# Side-chain swaps in a minibinder against UPF0473 protein GXX53_01210

The target was UPF0473 protein GXX53_01210 from a Tissierellia bacterium.

Target sequence: MRDKIVLLDEMGNEVEFEVVMKFGLDDSDYAVLLPVDDLENEMFLRFEIDENGKPILVPLDEYDKEYEVVKETYEEFKRERLQ

Starting binder sequence: KVREYNDSNTIRARGQEIKDDDGILTIILDLLYINEDGEESYFTVKIIIYKDGNKLLAEAEIIAQSSEISEEDLYNVEFLIELIEFILVRQFRQ

Backbone model:
Amino acid sequence: MRDKIVLLDEMGNEVEFEVVMKFGLDDSDYAVLLPVDDLENEMFLRFEIDENGKPILVPLDEYDKEYEVVKETYEEFKRERLQ
Amino acid sequence: KVREYNDSNTIRARGQEIKDDDGILTIILDLLYINEDGEESYFTVKIIIYKDGNKLLAEAEIIAQSSEISEEDLYNVEFLIELIEFILVRQFRQ
């Protein structure tokens, strides 16, 4: 089971997101966030810890080497699930 | 830290926007957090959204909470709040 985020607008409409994967690499942790209504629009984030242990999430630039690493890891994860 | 083995934590958020003329948007969120054991915790979170150069950024602060919460649940709540910040920034960019 995975963490779920449900956002409500003023009209009570729900927008739902799921954290489909987390993994660490060296001193960095990464997360993959997926809108439940749009399974082709994965969002890739680097988890950072500030001075007081507060988590900060930084979106990865798709032209960055880190993006390629995170995306490849996510695709390997999906491949394991589908076999 | 991630809960990976069996449980889903849920956070539900409802907000009221407060707009500033300087391009700083303040949002007050009423959050209901439900941990893997079904225990409910309520939070009030202030999120500001602002420009830093050509980037749109968000910062969040828990300004109230309804009950004592474990260190682990607090960590999970803070992680989910960071995801909400990212989601909100993305929505305003569009």
């Amino acid at each position: 089971m995975r963490d779920k985020i449900v956002l409500l607008d003023e009209m009570g409409n729900e927008v739902e997101f799921e954290v489909v994967m987390k993994f660490g690499l060296d001193d960095s942790d990464y997360a993959v966030l997926l809108p439940v209504d749009d399974l082709e629009n994965e969002m890739f984030l680097r988890f950072e810890i500030d001075e007081n242990g507060k988590p900060i999430l930084v979106p990865l630039d798709e032209y960055d080497k880190e993006y390629e690493v995170v995306k490849e890891t996510y695709e390997e994860f999906k491949r394991e699930r589908l076999q | 830290k991630v809960r990976e083995y069996n449980d889903s934590n849920t956070i539900r958020a409802r907000g009221q926007e407060i707009k500033d003329d300087d391009g700083i948007l303040t949002i007050i969120l009423d959050l209901l957090y439900i941990n893997e054991d079904g225990e409910e915790s309520y939070f009030t979170v202030k999120i500001i959204i602002y420009k830093d150069g050509n980037k749109l950024l968000a910062e969040a602060e828990i300004i109230a909470q309804s009950s004592e919460i474990s260190e682990e649940d607090l960590y999970n709540v803070e992680f989910l709040i960071e995801l909400i910040e990212f989601i909100l920034v993305r929505q305003f960019r569009q």

All structures and binding effects described here came from computed predictions, not from measurements.

## I87K

Ile87, on the binder's helix, rested against target Ile5, Phe17 and Leu33. With lysine there, the mutant came out far behind the starting baseline in the prediction and was dropped. It could not be placed reliably on the target, probably because a charge is costly to bury among nonpolar side chains.

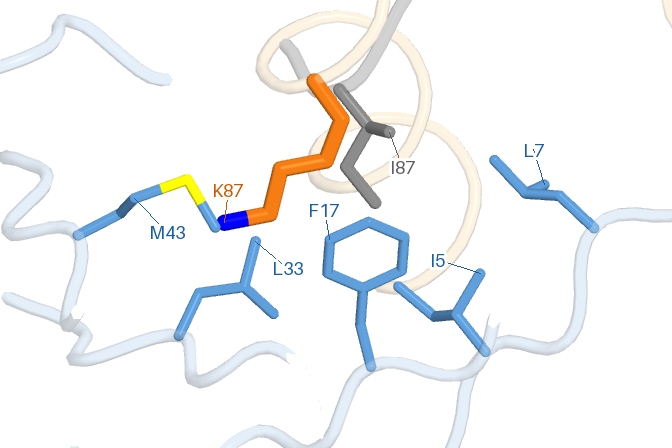
I87K overlaid on the earlier pose, with the old side chain gray, the new one orange, and target residues including Ile5, Phe17 and Leu33 blue. The close-ups each come from a single predicted structure, whose polar contacts are dashed; some don't hold up in repeat predictions, and the text doesn't count them.

## R90P

Further along the helix, binder Arg90 leaned on target Met43. Proline was computed to be unfavorable, so arginine stayed. The binding mode became uncertain; proline lacks both arginine's reach and a backbone NH, and may have distorted the helix.

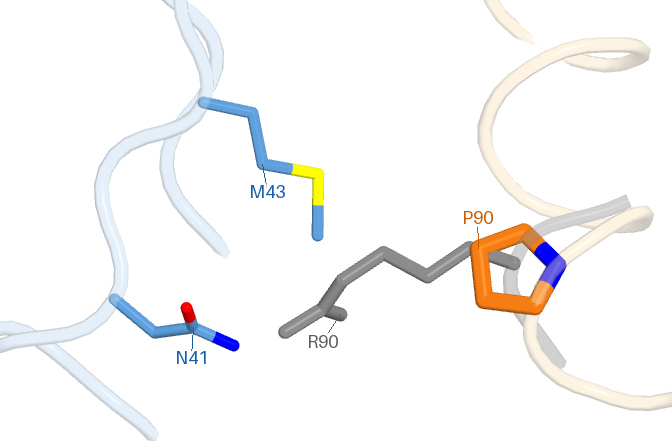
R90P beside target Asn41 and Met43.

## L83R

Leu83 of the binder's helix sat against target Ile5, Leu33 and Leu57. Arginine was expected to reduce affinity greatly and was not kept. No dependable complex emerged, which suggested that this hydrophobic patch could not accommodate a long, charged side chain.

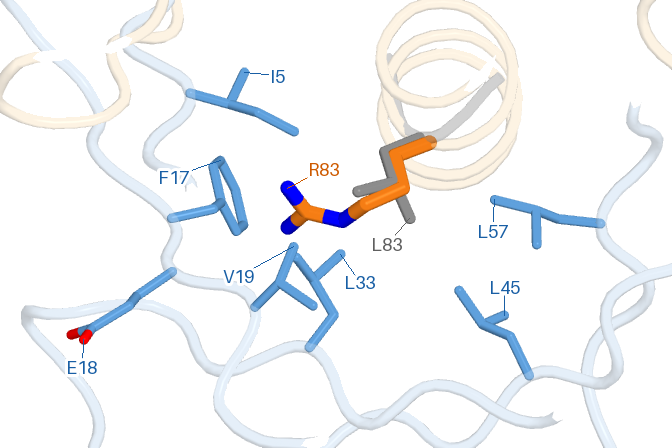
L83R overlaid on the earlier pose, near target Ile5, Val19, Leu33 and Leu57.

## A13W and I87L

Ala13, in the binder's second strand, made backbone hydrogen bonds with target Val6 and Leu8, while binder Ile87 touched target Ile5, Phe17 and Leu33. The double mutant was far inferior by the score, leaving the baseline in place. Its position on the target was unresolved. Tryptophan may have crowded the paired strands, or leucine's different branching may have fitted poorly, but neither swap was tested alone.

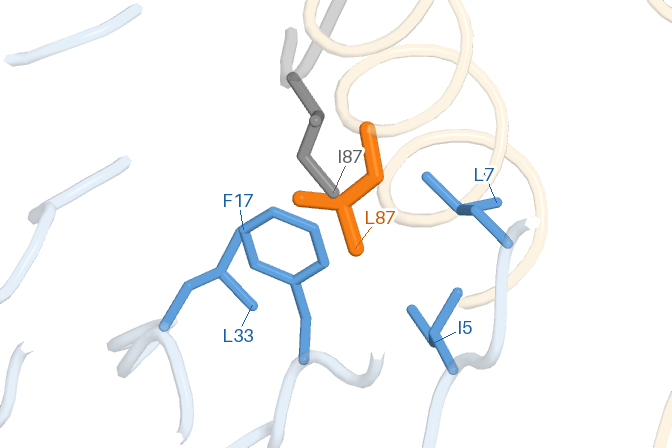
I87L among target Ile5, Leu7, Phe17 and Leu33.

## N6P and F79I

The binder's loop residue Asn6 had no stable partner, whereas its helical Phe79 contacted target Val19, Lys22, Phe47 and Leu57. Predicted binding was sharply reduced, and both swaps were discarded. Without a trustworthy pose, the cause remained open: a stiffened loop, the loss of a broad aromatic face, or both.

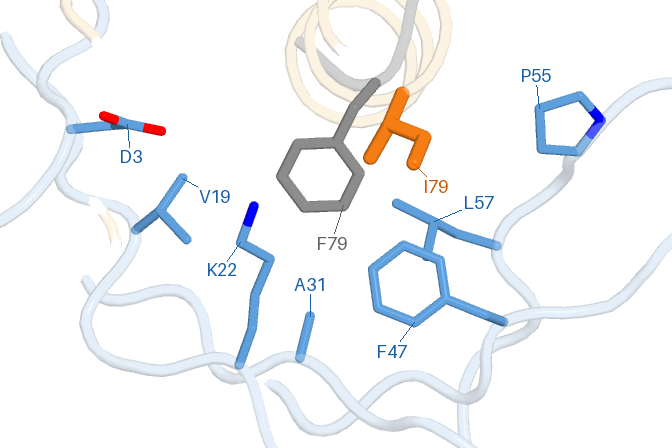
F79I with target residues including Val19, Lys22, Phe47 and Leu57.

## L80M and I87S

On the binder's helix, Leu80 lay against target Asp3 and Ile5, and Ile87 against target Ile5, Phe17 and Leu33. The pair came out behind in the prediction and was set aside. No clear binding mode was found. Small, polar serine plausibly left the hydrophobic patch uncovered, though methionine's share was unknown.

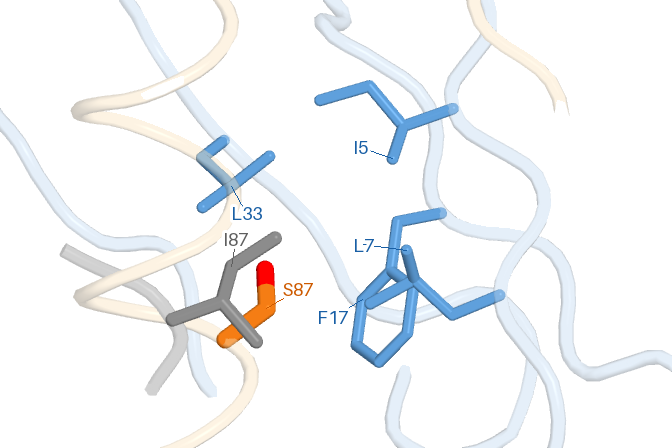
I87S facing target Ile5, Leu7, Phe17 and Leu33.

## Y5W

Tyr5, in the binder's first strand, made no consistent contact with the target. Tryptophan was expected to enhance affinity greatly, and this mutant became the baseline.

Trp5 paired its backbone with target Lys22 and lay against Lys22, Phe23 and Asp29. The larger indole ring probably covered this surface better than tyrosine could, anchoring the strand. Elsewhere, binder Ala13 traded its backbone bond to target Leu8 for packing against Leu7 and Leu8, and binder Gln16 hydrogen-bonded to the Leu8 backbone.

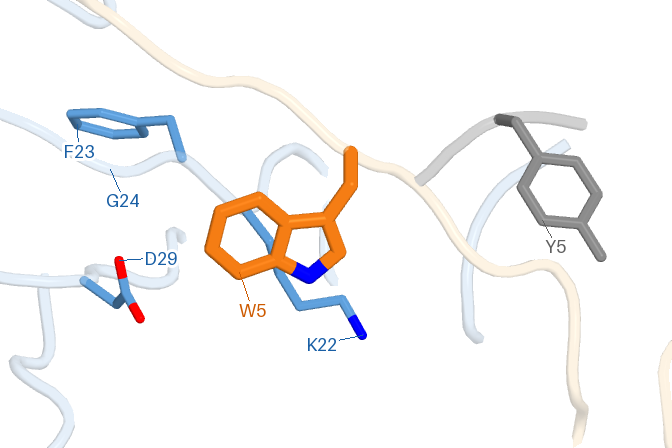
Y5W near target Lys22, Phe23, Gly24 and Asp29, with the old binder overlaid on the new pose.

## E78Y

Glu78 on the binder's helix had no persistent target contact. Tyrosine was computed to be strongly unfavorable and was not adopted. It found no partner either. In the binder's second strand, Thr10 and Ala13 lost packing, while Ala13 regained its backbone bond to target Leu8 and binder Arg14 touched that leucine. These shifts did not readily explain so large an effect.

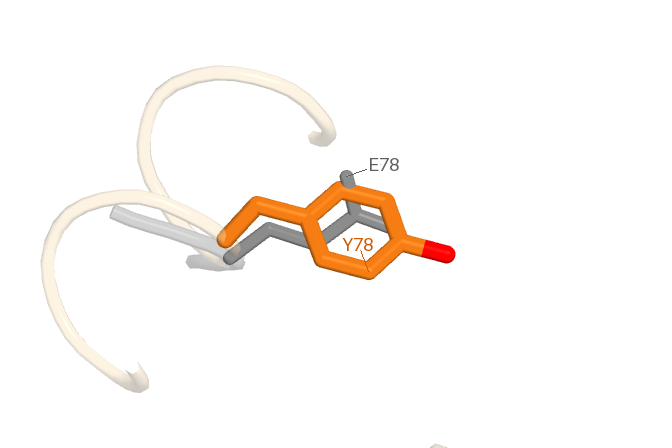
E78Y, with no target residue near enough to be drawn.

## D7S

The binder's loop residue Asp7 formed a salt bridge with target Lys22 and a backbone hydrogen bond with target Asp3, whose negative charge lay close to its own. Predicted binding was improved with serine, which joined Trp5 in the baseline.

Ser7 kept the backbone bond and hydrogen-bonded to both target residues, although binder Asn9 lost a hydrogen bond to Asp3. A neutral hydroxyl likely suited a site between opposite charges, with the relief from repulsion outweighing the lost salt bridge.

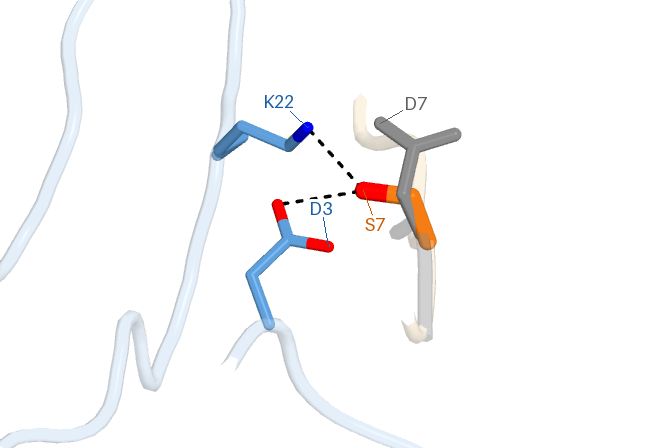
D7S next to target Asp3 and Lys22.

## Y75F and F86L

Along the binder's helix, Tyr75 touched target Pro55, and Phe86 touched target Leu33, Met43, Leu45 and Pro59. This mutant was superior by the score, so both swaps were carried forward.

Phe75 reached target Phe47 and Ile49 as well as Pro55. Leu86 exchanged target Leu33 for Leu57, and binder Arg90 gained a hydrogen bond to the backbone of target Asn41. Losing the hydroxyl may have let the ring at 75 settle into nonpolar surroundings, and leucine may have eased the helix's fit, but their contributions could not be separated.

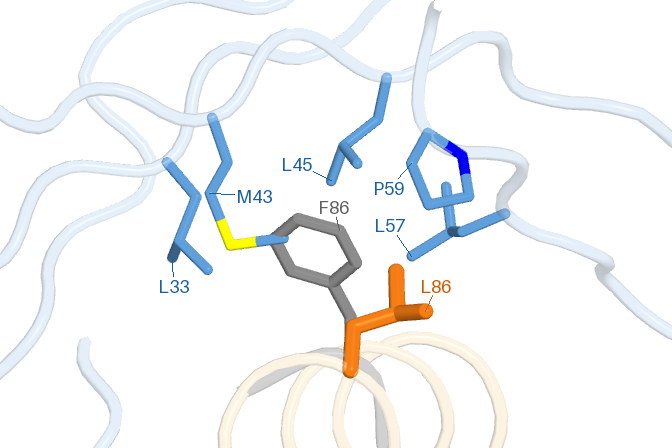
F86L among target Leu33, Met43, Leu45, Leu57 and Pro59.

## L83A

Binder Leu83 still filled the space by target Ile5, Leu33 and Leu57. Alanine was expected to reduce affinity, and leucine was retained. Ala83 only grazed those residues, probably leaving a cavity. Binder Phe79 picked up target Val19 and the second strand's contacts rearranged around target Leu8, apparently without making up the loss.

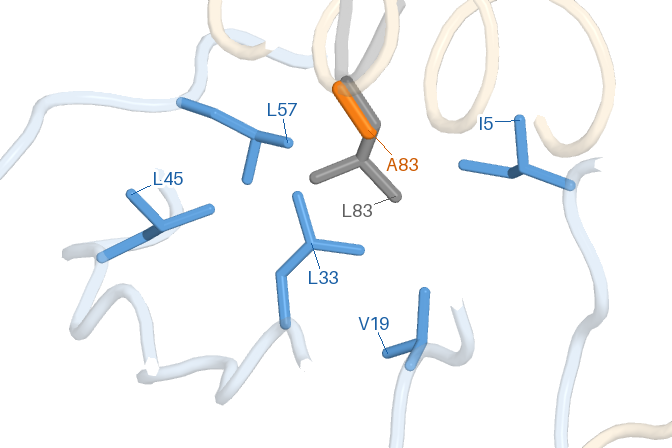
L83A with target Ile5, Val19, Leu33, Leu45 and Leu57.

## W5Q and S8D

Besides its backbone bond, binder Trp5 covered target Lys22, Phe23, Gly24 and Asp29. The binder's loop residue Ser8 touched target Met1 and bonded through its backbone to target Asp3. Together the swaps came out behind in the prediction, and neither was kept.

Gln5 held on to Lys22 and hydrogen-bonded to Asp29 but no longer covered Phe23 or Gly24. Asp8 preserved serine's contacts. Lost ring packing was a likely cause, though added negative charge near target Asp3 could also have mattered.

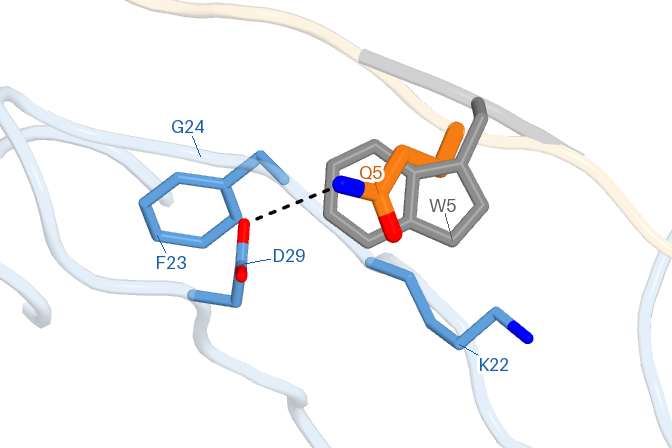
W5Q beside target Lys22, Phe23, Gly24 and Asp29.

## R12K

Arg12, in the binder's second strand, rested on target Val6 and formed a salt bridge with target Glu14. With lysine, predicted binding was essentially unchanged, and the baseline kept arginine. Lys12 reproduced both interactions, suggesting that either long, positive side chain could serve.

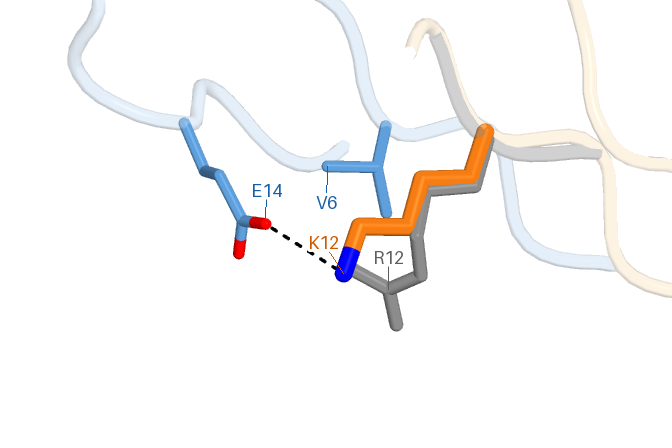
R12K alongside target Val6 and Glu14.

## R3L

Arg3, in the binder's first strand, paired with and lay against target Gly24, hydrogen-bonded to the backbone of target Asp26, and formed a salt bridge with target Asp29. The leucine mutant was far inferior by the score and was dropped.

Leu3 merely brushed target Lys22, Phe23 and Gly24, and contacts around target Leu8 shifted again. Arginine's polar interactions, which leucine's side chain cannot supply, probably helped hold the strand against this acidic stretch.

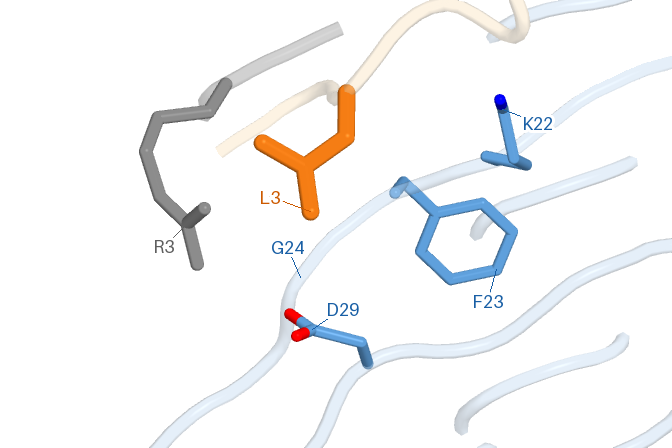
R3L near target Lys22, Phe23, Gly24 and Asp29, with the old binder overlaid on the new pose.

## S7T and L83A

Binder Ser7 hydrogen-bonded to target Asp3 and Lys22, while binder Leu83 contacted target Ile5, Leu33 and Leu57. The combination was computed to be unfavorable, so the baseline stood. Thr7 retained serine's bonds, whereas Ala83 scarcely reached its neighbors. The outcome and contact shifts resembled those of L83A alone, pointing to alanine as the likely cause.

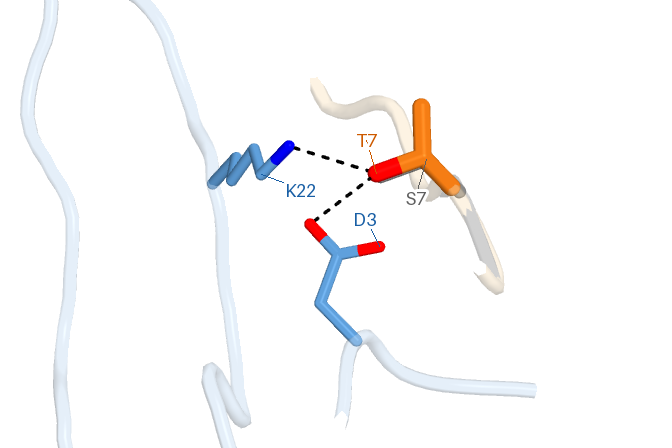
S7T beside target Asp3 and Lys22.

## S7L

Binder Ser7 linked target Asp3 and Lys22 through hydrogen bonds and also paired with the Asp3 backbone. Predicted binding was greatly reduced with leucine, and serine stayed. The mutant had no well-defined placement, plausibly because a bulky hydrocarbon could not satisfy those charged neighbors.

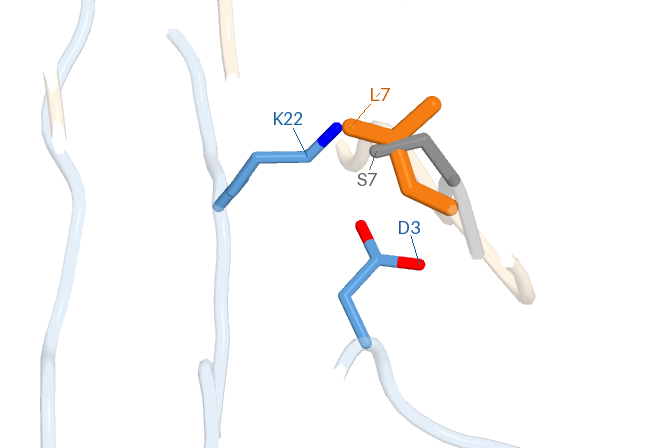
S7L near target Asp3 and Lys22.

## The design with Y5W, D7S, Y75F and F86L

The best design overall carried these four swaps. It came out far ahead of the start in the prediction, with a confidently modelled interface.

Final binder sequence: KVREWNSSNTIRARGQEIKDDDGILTIILDLLYINEDGEESYFTVKIIIYKDGNKLLAEAEIIAQSSEISEEDLFNVEFLIELIELILVRQFRQ

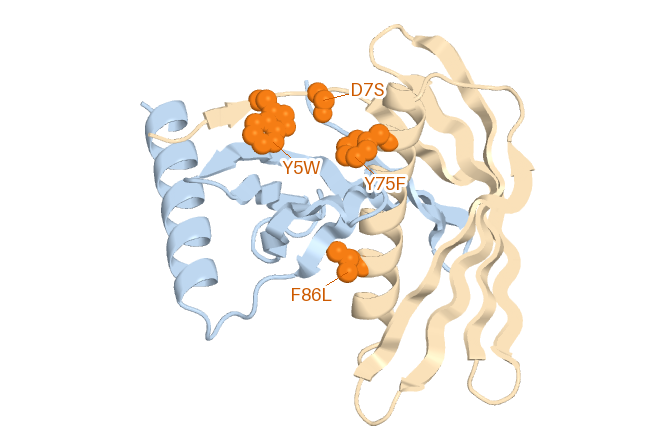
The whole final complex, with the target pale blue, the binder pale orange, and side chains that differ from the start as orange spheres.

## What the predictions favored

The predictions favored a binder helix with a nonpolar face. Leu83 and Ile87 covered the target patch around Ile5 and Leu33, while Phe79 lay against target Phe47 and Leu57. Binder Phe75 and Leu86 were favored as a pair.

Two binder strands added backbone pairing. The first, along target Lys22 to Gly24, did best with a large aromatic, Trp5, and with Arg3 reaching target Asp29. The second, along target Lys4 to Val6, accepted arginine or lysine at position 12, opposite target Glu14. Between the strands, position 7 preferred serine, a small, neutral hydrogen-bonding residue.

On the binder, the predictions argued against positive charge at 83 or 87, alanine at 83, leucine at the polar positions 3 and 7, proline at 90 and, for unclear reasons, tyrosine at 78.